# Designing a minibinder against a Papilio odorant-binding protein

The target was general odorant-binding protein 83a-like from Papilio, or possibly one domain of it: MQISAILICLLVIQGSQVHATFKRGILECVEESKVSPQLVLQVTSGNWDVREDYRLKVWALCLLLKAKMMSKDGVFHLDVALTGVPENERRTVDKAIDDCLYKTIHKPEETAWHFLRCYHKNHPKYSFL

The starting design was a 63-residue minibinder: QLALLERDDLTPEERAEATAAYHEATLRRVFGQHGPDGRRVLAELLKQIGIYDEEAIERIANQ

This is the structural model for those sequences.
Amino acid sequence: MQISAILICLLVIQGSQVHATFKRGILECVEESKVSPQLVLQVTSGNWDVREDYRLKVWALCLLLKAKMMSKDGVFHLDVALTGVPENERRTVDKAIDDCLYKTIHKPEETAWHFLRCYHKNHPKYSFL
Amino acid sequence: QLALLERDDLTPEERAEATAAYHEATLRRVFGQHGPDGRRVLAELLKQIGIYDEEAIERIANQ
């Protein structure tokens, strides 16, 4: 019982660190990408059907870079993204991620924006935001 | 300020203080880059994110 509570706390702490990194990144990446705060407010409010905007894609890449979920070259780091995901949910989250990753080479910011939009539209229960 | 947050030897109180200082510096920098209309939208976004002190957001947005 006590051991189970400690393990649960450790898993929550790990997930909270990834979530906290994303939360801090929202503002920092607005600053770095120079995307309109209005567009980001739409996205973070759940509207992922905004007009495509290059700066918004750079913002998406910036978020994933800060969370170390993606490399500068657009390579997704699945092990990082699954950190803190409970064992019984890992297969579901793994599939959700794979469904939102391109099978061919794209620009890193295109890969990042596609992933973030696809994932949050189709799997809002497992939001990183 | 960011380097201070990376230390492992901070007490919970010291970490909270360093985090608050880092967040306030960040708010001042970002709000300084926007005019009044942009600041209003930015303040709404920052409140929605939920990790920033709302009193600090309001204070700095109106400076």
């Amino acid at each position: 019982m006590q051991i189970s509570a400690i393990l649960i706390c450790l898993l929550v702490i790990q997930g909270s660190q990834v979530h906290a990194t994303f939360k801090r990144g929202i503002l920092e990446c607005v600053e770095e990408s120079k995307v309109s705060p209005q567009l980001v407010l739409q996205v973070t409010s759940g509207n992922w059907d905004v007009r495509e905007d290059y700066r918004l894609k750079v913002w998406a890449l910036c978020l994933l870079l800060k969370a170390k979920m993606m490399s500068k070259d657009g390579v997704f780091h699945l092990d990082v993204a699954l950190t803190g995901v409970p064992e019984n949910e890992r297969r579901t989250v793994d599939k959700a991620i794979d469904d939102c990753l391109y099978k061919t080479i794209h620009k890193p910011e295109e890969t990042a924006w596609h992933f973030l939009r696809c994932y949050h539209k189709n799997h809002p229960k497992y939001s990183f935001l | 300020q960011l380097a201070l947050l990376e230390r492992d030897d901070l007490t919970p109180e010291e970490r909270a203080e360093a985090t608050a200082a880092y967040h306030e510096a960040t708010l001042r920098r970002v709000f300084g880059q926007h005019g009044p209309d942009g600041r209003r939208v930015l303040a709404e976004l920052l409140k929605q994110i939920g990790i920033y002190d709302e009193e600090a957001i309001e204070r700095i947005a109106n400076q």

The site was a helical surface of the target, where the nonpolar side chains of Ile26, Leu27, Val30, Pro37, Val40 and Leu41 lay among charged Lys23, Arg24, Glu28 and Glu31 and polar Gln17, Gln38, Thr44 and Ser45. In the starting design, the binder's second helix met target Leu27 and the glutamates, while its third helix and the flanking loops covered most of the rest. All structures and binding effects described here were inferred by computation, and none was observed in an experiment. Each mutant was made from the best design so far, called the incumbent, and compared with it.

1. Ile49Val shortened a side chain in the binder's third helix that rested against target Lys23 and Ile26. Predicted binding went up relative to the starting design. Valine kept both contacts, and a backbone hydrogen bond to Lys23 appeared, so the smaller side chain may have let the main chain settle closer to the target. This mutant became the incumbent.

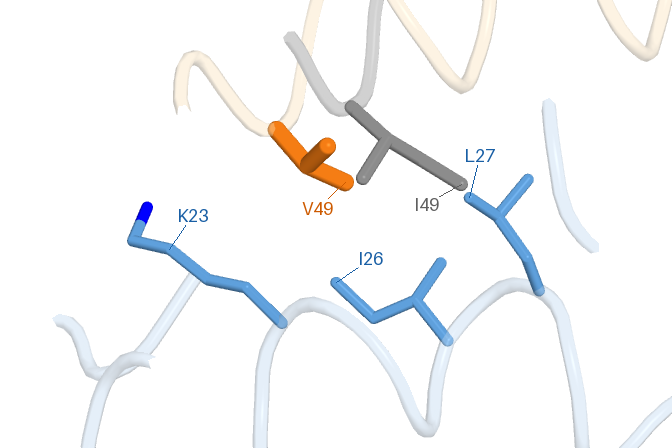
Ile49Val is shown with the old side chain in gray, the new one in orange, and target Lys23, Ile26 and Leu27 in blue. Here and below, any dashes link polar atoms that lie close in one sampled model; the text counts only contacts that most of the models share.

2. Arg28Asp reversed a charge in the binder's second helix, where the arginine had no lasting contact with the target. The predicted result was no appreciable change in binding. Aspartate had no steady partner either, which probably explained the tolerance. Elsewhere, binder Thr26 gained contact with target Leu27, and binder Arg29 and Gln33 with target Glu31, to no evident benefit. The incumbent stayed.

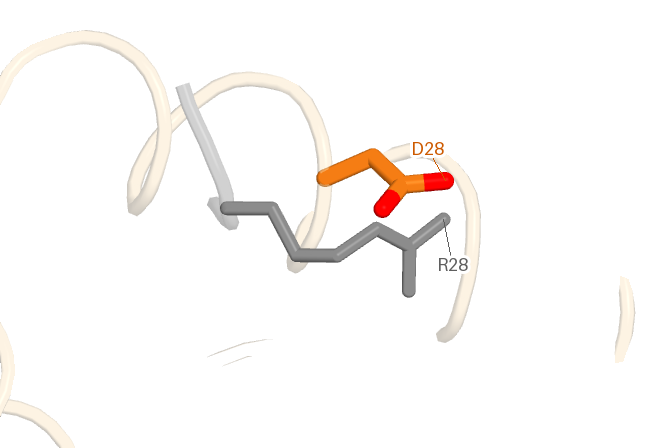
Arg28Asp is shown with no target residue near enough to be drawn.

3. Arg29Tyr replaced the next residue along the binder, which formed a salt bridge with target Glu31. The mutant was predicted to be less able to bind, and was set aside. Tyrosine found no stable contact with the target. Losing the charge pair was the likely cost, and a new hydrogen bond from binder His34 to Glu31 apparently did not repay it.

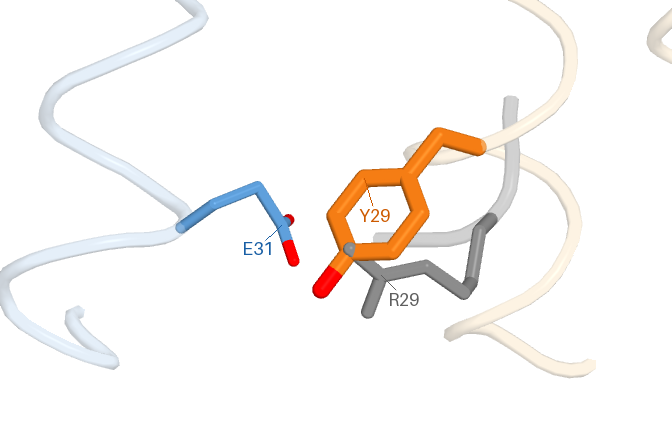
Arg29Tyr is shown with target Glu31.

4. Leu45Trp enlarged a residue of the binder's third helix that nestled among target Leu27, Val40, Leu41 and Thr44. Its computed affinity came out far behind the incumbent's. The mutant could not be placed reliably on the target, so its contacts were unknown. Most plausibly, the rigid indole ring was too big for a space that accommodated leucine. Leu45 was retained.

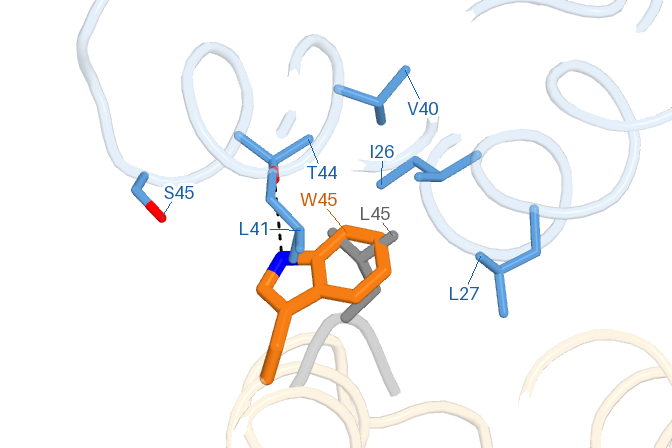
Leu45Trp is shown with target Ile26, Leu27, Val40, Leu41, Thr44 and Ser45.

5. Leu46Ala trimmed a side chain in the binder's third helix that leaned on target Leu27. When it was modeled, the complex was greatly stabilized. Alanine only grazed Leu27, while binder Tyr22 gained packing against target Arg24. Target Glu31 lost both its salt bridge with binder Arg29 and its contact with binder Val30. These changes did not obviously explain so large a gain, though removing bulk may have let the helices seat more comfortably. The new incumbent carried Ile49Val and Leu46Ala.

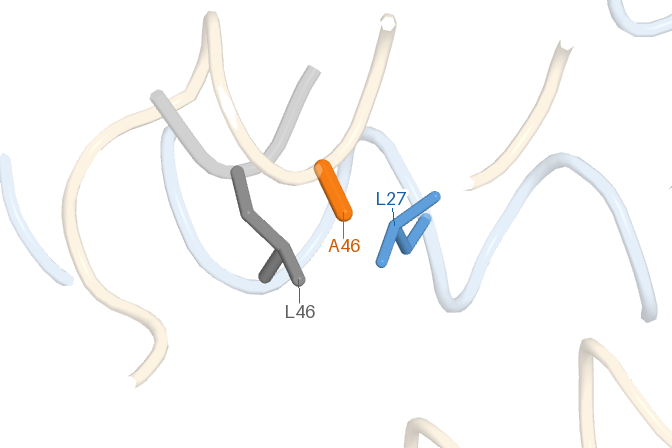
Leu46Ala is shown with target Leu27.

6. Leu42Phe put an aromatic ring in the binder's third helix, where leucine touched target Pro37. Predicted binding went down. Phenylalanine reached target Leu27 and Val30 as well as Pro37, and binder Arg29 and Gln33 engaged target Glu31, but binder His34 came away from Pro37. The ring may have won its extra contacts by displacing its neighbors from a better arrangement. The mutation was dropped.

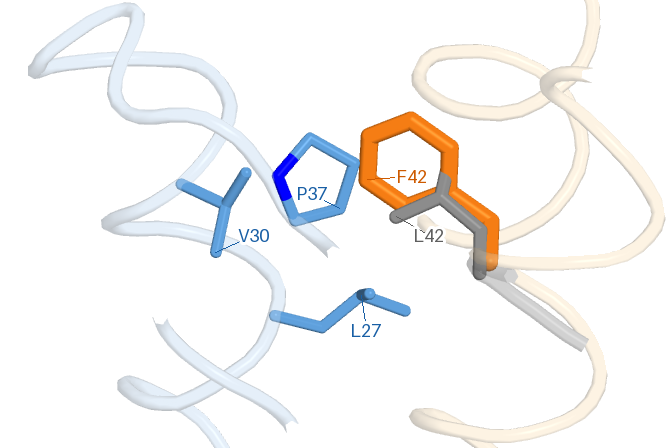
Leu42Phe is shown with target Leu27, Val30 and Pro37.

7. Ala46Asn placed an amide where the binder's alanine just brushed target Leu27. The predicted result was a large loss of binding. Asparagine made similarly faint contact, so the contacts alone offered no explanation. Since leucine had also fared much worse than alanine, size was a plausible constraint, perhaps compounded here by a polar group beside a nonpolar surface. Ala46 stayed.

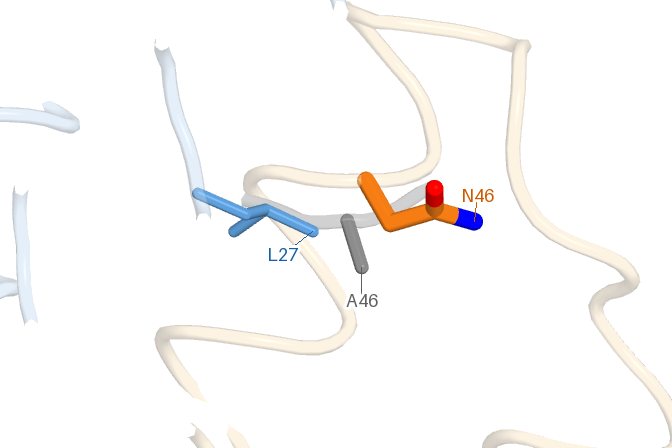
Ala46Asn is shown with target Leu27.

8. Arg29Asn changed a binder arginine that by now only skimmed target Glu28 and Glu31. The mutant was predicted to be about as able to bind as the incumbent, and was not adopted. Asparagine kept a marginal contact with Glu31. The contrast with Arg29Tyr probably reflected the background: the salt bridge had disappeared with Leu46Ala, leaving little to lose.

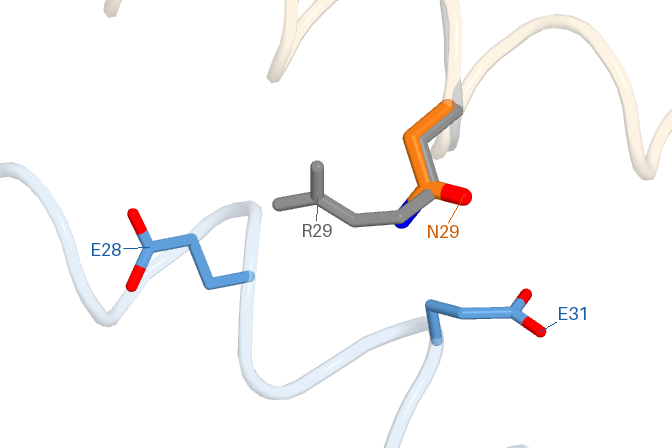
Arg29Asn is shown with target Glu28 and Glu31.

9. Val49Asp introduced a negative charge where the binder's valine lay against target Lys23 and Ile26 and made a backbone hydrogen bond to Lys23. Computed affinity came out about even. Aspartate preserved those interactions and added a salt bridge with Lys23, whose value may have been offset by the cost of stripping water from a carboxylate. Valine remained in the incumbent.

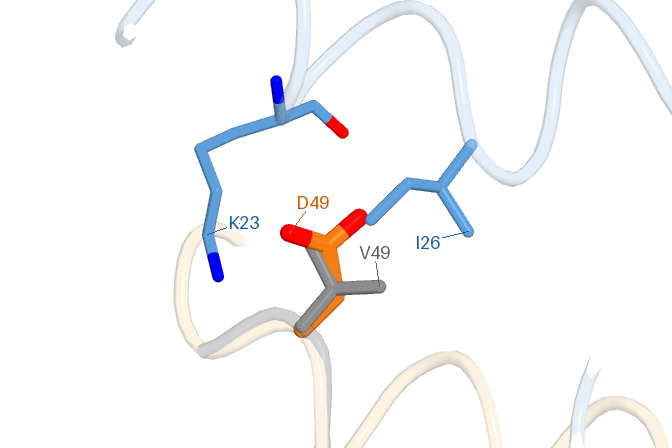
Val49Asp is shown with target Lys23 and Ile26.

10. Leu2Met altered the binder's first helix, where leucine scarcely reached target Arg24. The modeled complex was essentially unaffected in stability. Methionine did pack against Arg24, but a peripheral contact between flexible side chains was probably worth little. The incumbent was unchanged.

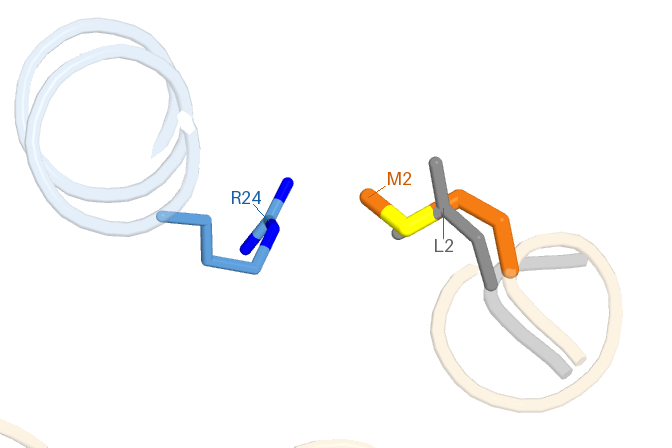
Leu2Met is shown with target Arg24.

11. Glu44Ile exchanged an acidic side chain in the binder's third helix, which lay against target Leu41, for a nonpolar one. Predicted binding was flat. Isoleucine packed against the same leucine, suggesting that the methylene groups of glutamate already supplied what this contact could offer. Glu44 was kept.

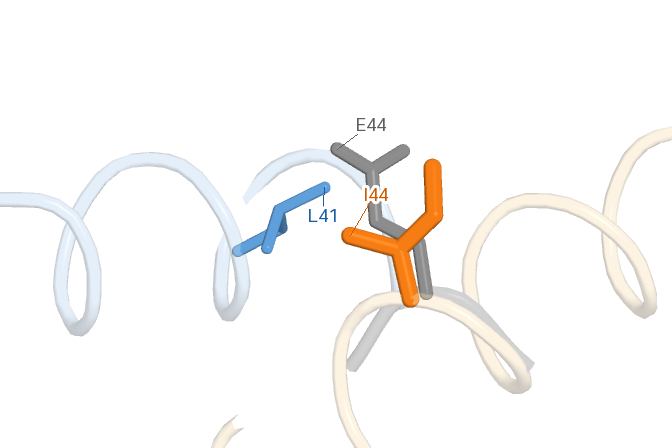
Glu44Ile is shown with target Leu41.

12. Leu42Asn put a smaller, polar residue in place of the binder leucine next to target Pro37. The prediction was a loss of binding. Asparagine still touched Pro37, and binder Arg29 gained contact with target Glu31. An amide was presumably a poorer partner for the nonpolar proline ring. Together with the phenylalanine result, this suggested that both shape and hydrophobicity mattered here, and leucine stayed.

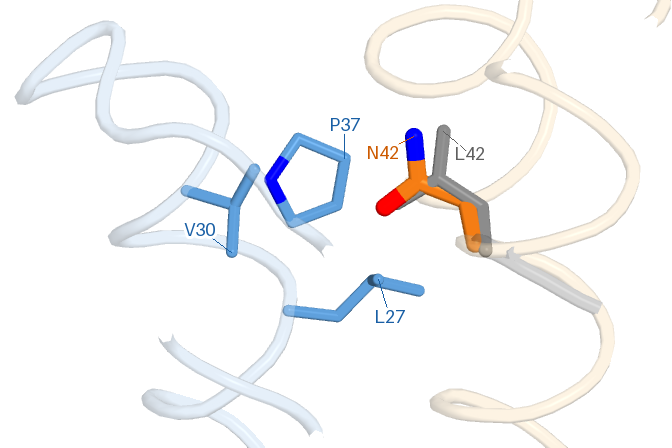
Leu42Asn is shown with target Leu27, Val30 and Pro37.

13. Leu45Tyr replaced the binder leucine that now sat among target Ile26, Leu27, Val40, Leu41 and Thr44. The mutant was predicted to be far less able to bind, and was discarded. As with tryptophan, no dependable bound arrangement emerged. Both results pointed to a snug nonpolar hollow with no room for a large aromatic side chain.

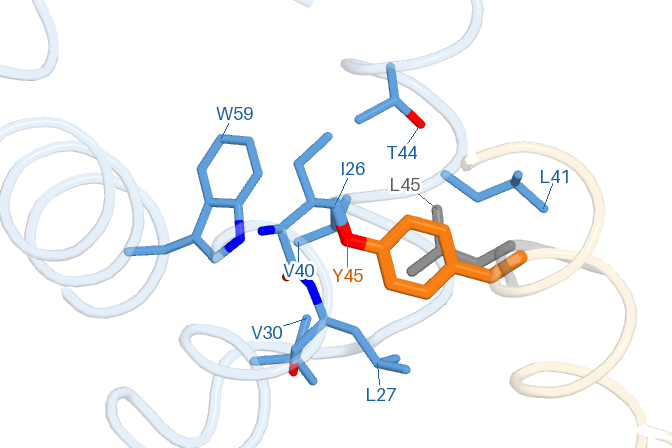
Leu45Tyr is shown with target Ile26, Leu27, Val30, Val40, Leu41, Thr44 and Trp59.

14. Glu44Asp kept the charge but shortened the binder side chain resting on target Leu41. Its computed affinity came out roughly level with the incumbent's. Aspartate hardly reached Leu41, which supported the idea that this contact contributed little. The mutation was not carried forward.

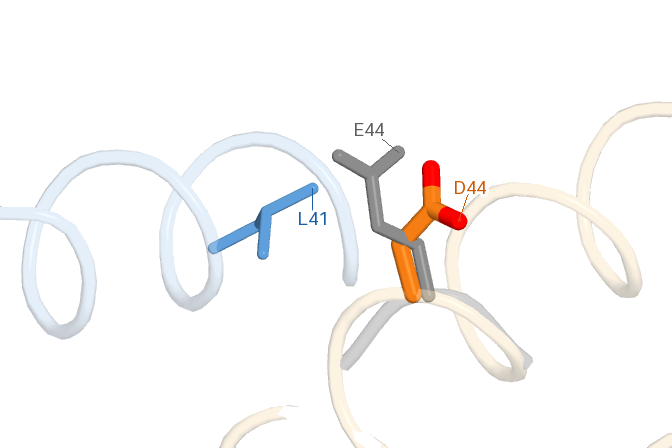
Glu44Asp is shown with target Leu41.

15. Gln48Ile removed an amide from the binder's third helix, where glutamine hydrogen-bonded to target Thr44 and Ser45 and packed against Thr44. When it was modeled, the complex was about as stable as before. Isoleucine made only glancing contact with target Leu41, Thr44 and Ser45, while binder His23 gained packing against target Arg24. That gain may have compensated, or the lost hydrogen bonds may have been little better than bonds to water. The incumbent stood.

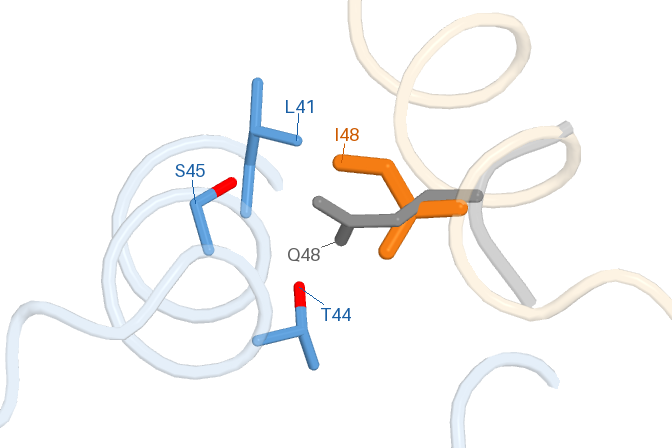
Gln48Ile is shown with target Leu41, Thr44 and Ser45.

16. Gln48Arg put a longer, positively charged side chain in place of the same binder glutamine, the partner of target Thr44 and Ser45. Predicted binding held steady. Arginine packed against both and hydrogen-bonded to Ser45, and binder Arg29 gained contact with target Glu31. The position seemed open enough to accept quite different chemistries, and glutamine was retained.

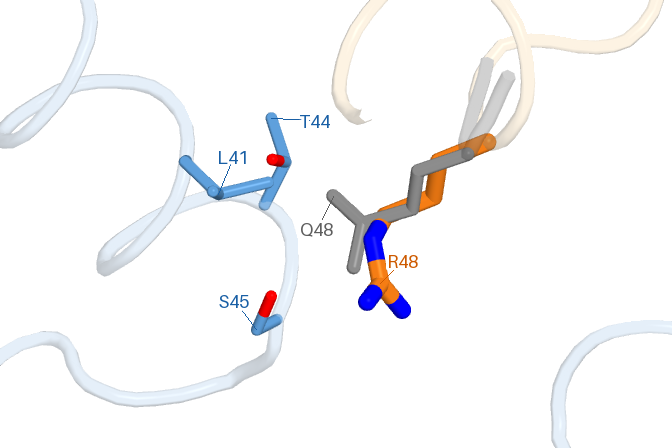
Gln48Arg is shown with target Leu41, Thr44 and Ser45.

17. Glu6Met removed a charge from the binder's first helix, at a position in only faint contact with target Gln17. The expected result was no real change in binding. Methionine engaged Gln17 no more closely, so the position probably lay too far out to matter. The incumbent was kept.

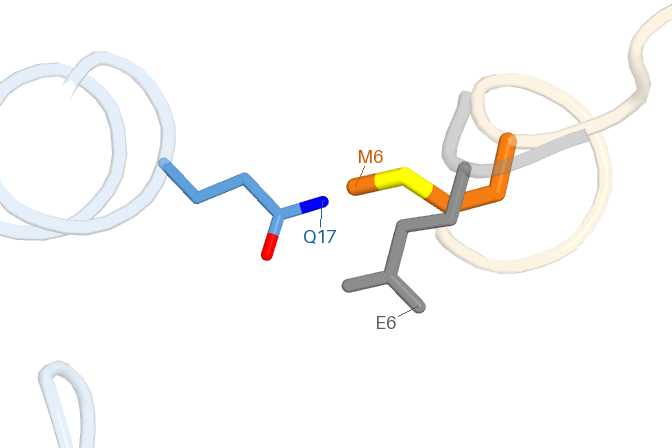
Glu6Met is shown with target Gln17.

18. Val30Tyr enlarged a residue in the binder's second helix that sat against target Leu27. Its computed affinity came out far behind the incumbent's. Tyrosine contacted target Leu27, Glu28 and Glu31, and binder Gln48 gained packing against target Ser45. However, binder His34 lost contact with target Pro37, as did binder Leu45 with target Leu27. The ring may have wedged part of the nonpolar interface open, and valine was kept.

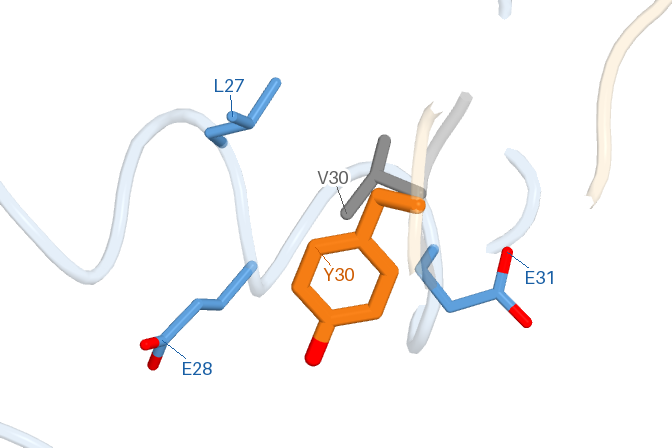
Val30Tyr is shown with target Leu27, Glu28 and Glu31.

The best design overall was mutant 5, which carried Ile49Val and Leu46Ala. It was predicted to bind far better than the starting design, and its interface was modeled with confidence. Its sequence was: QLALLERDDLTPEERAEATAAYHEATLRRVFGQHGPDGRRVLAELAKQVGIYDEEAIERIANQ

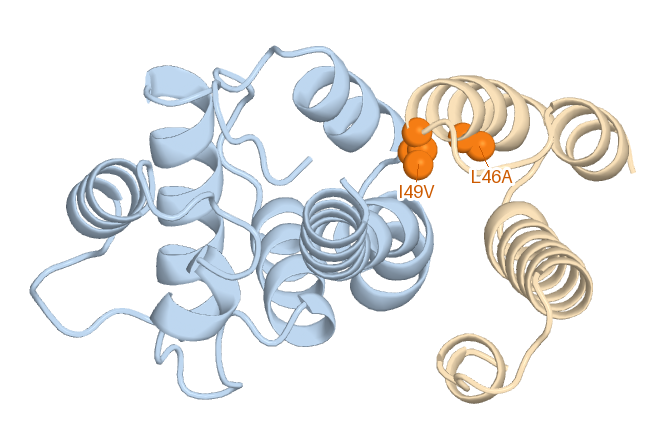
The whole final complex is shown with the target in pale blue, the binder in pale orange, and the side chains changed by Ile49Val and Leu46Ala as orange spheres.

For this target, the predictions favored compact aliphatic side chains over the nonpolar surface around Leu27, Pro37 and Leu41. The interface appeared to rest on binder Leu45, set among target Ile26, Leu27, Val40, Leu41 and Thr44, with binder Leu42 against target Pro37 and binder Val30 against target Leu27. Alanine was strongly preferred to leucine or asparagine at binder position 46. At position 49, facing target Lys23 and Ile26, valine was preferred to isoleucine, and aspartate did about as well as valine. Binder Tyr22, His34, Val41, Ile51 and Tyr52 also made contacts in the final model, but their preferences were not tested.

The predictions were largely indifferent to the mutations tried at binder positions 2, 6, 28, 44 and 48, and arginine at 29 seemed to matter only while it paired with target Glu31. They argued against aromatic bulk at binder positions 30, 42 and 45, and against asparagine at 42 and 46. Overall, they favored a close, uncrowded nonpolar fit over side chains that merely added contacts.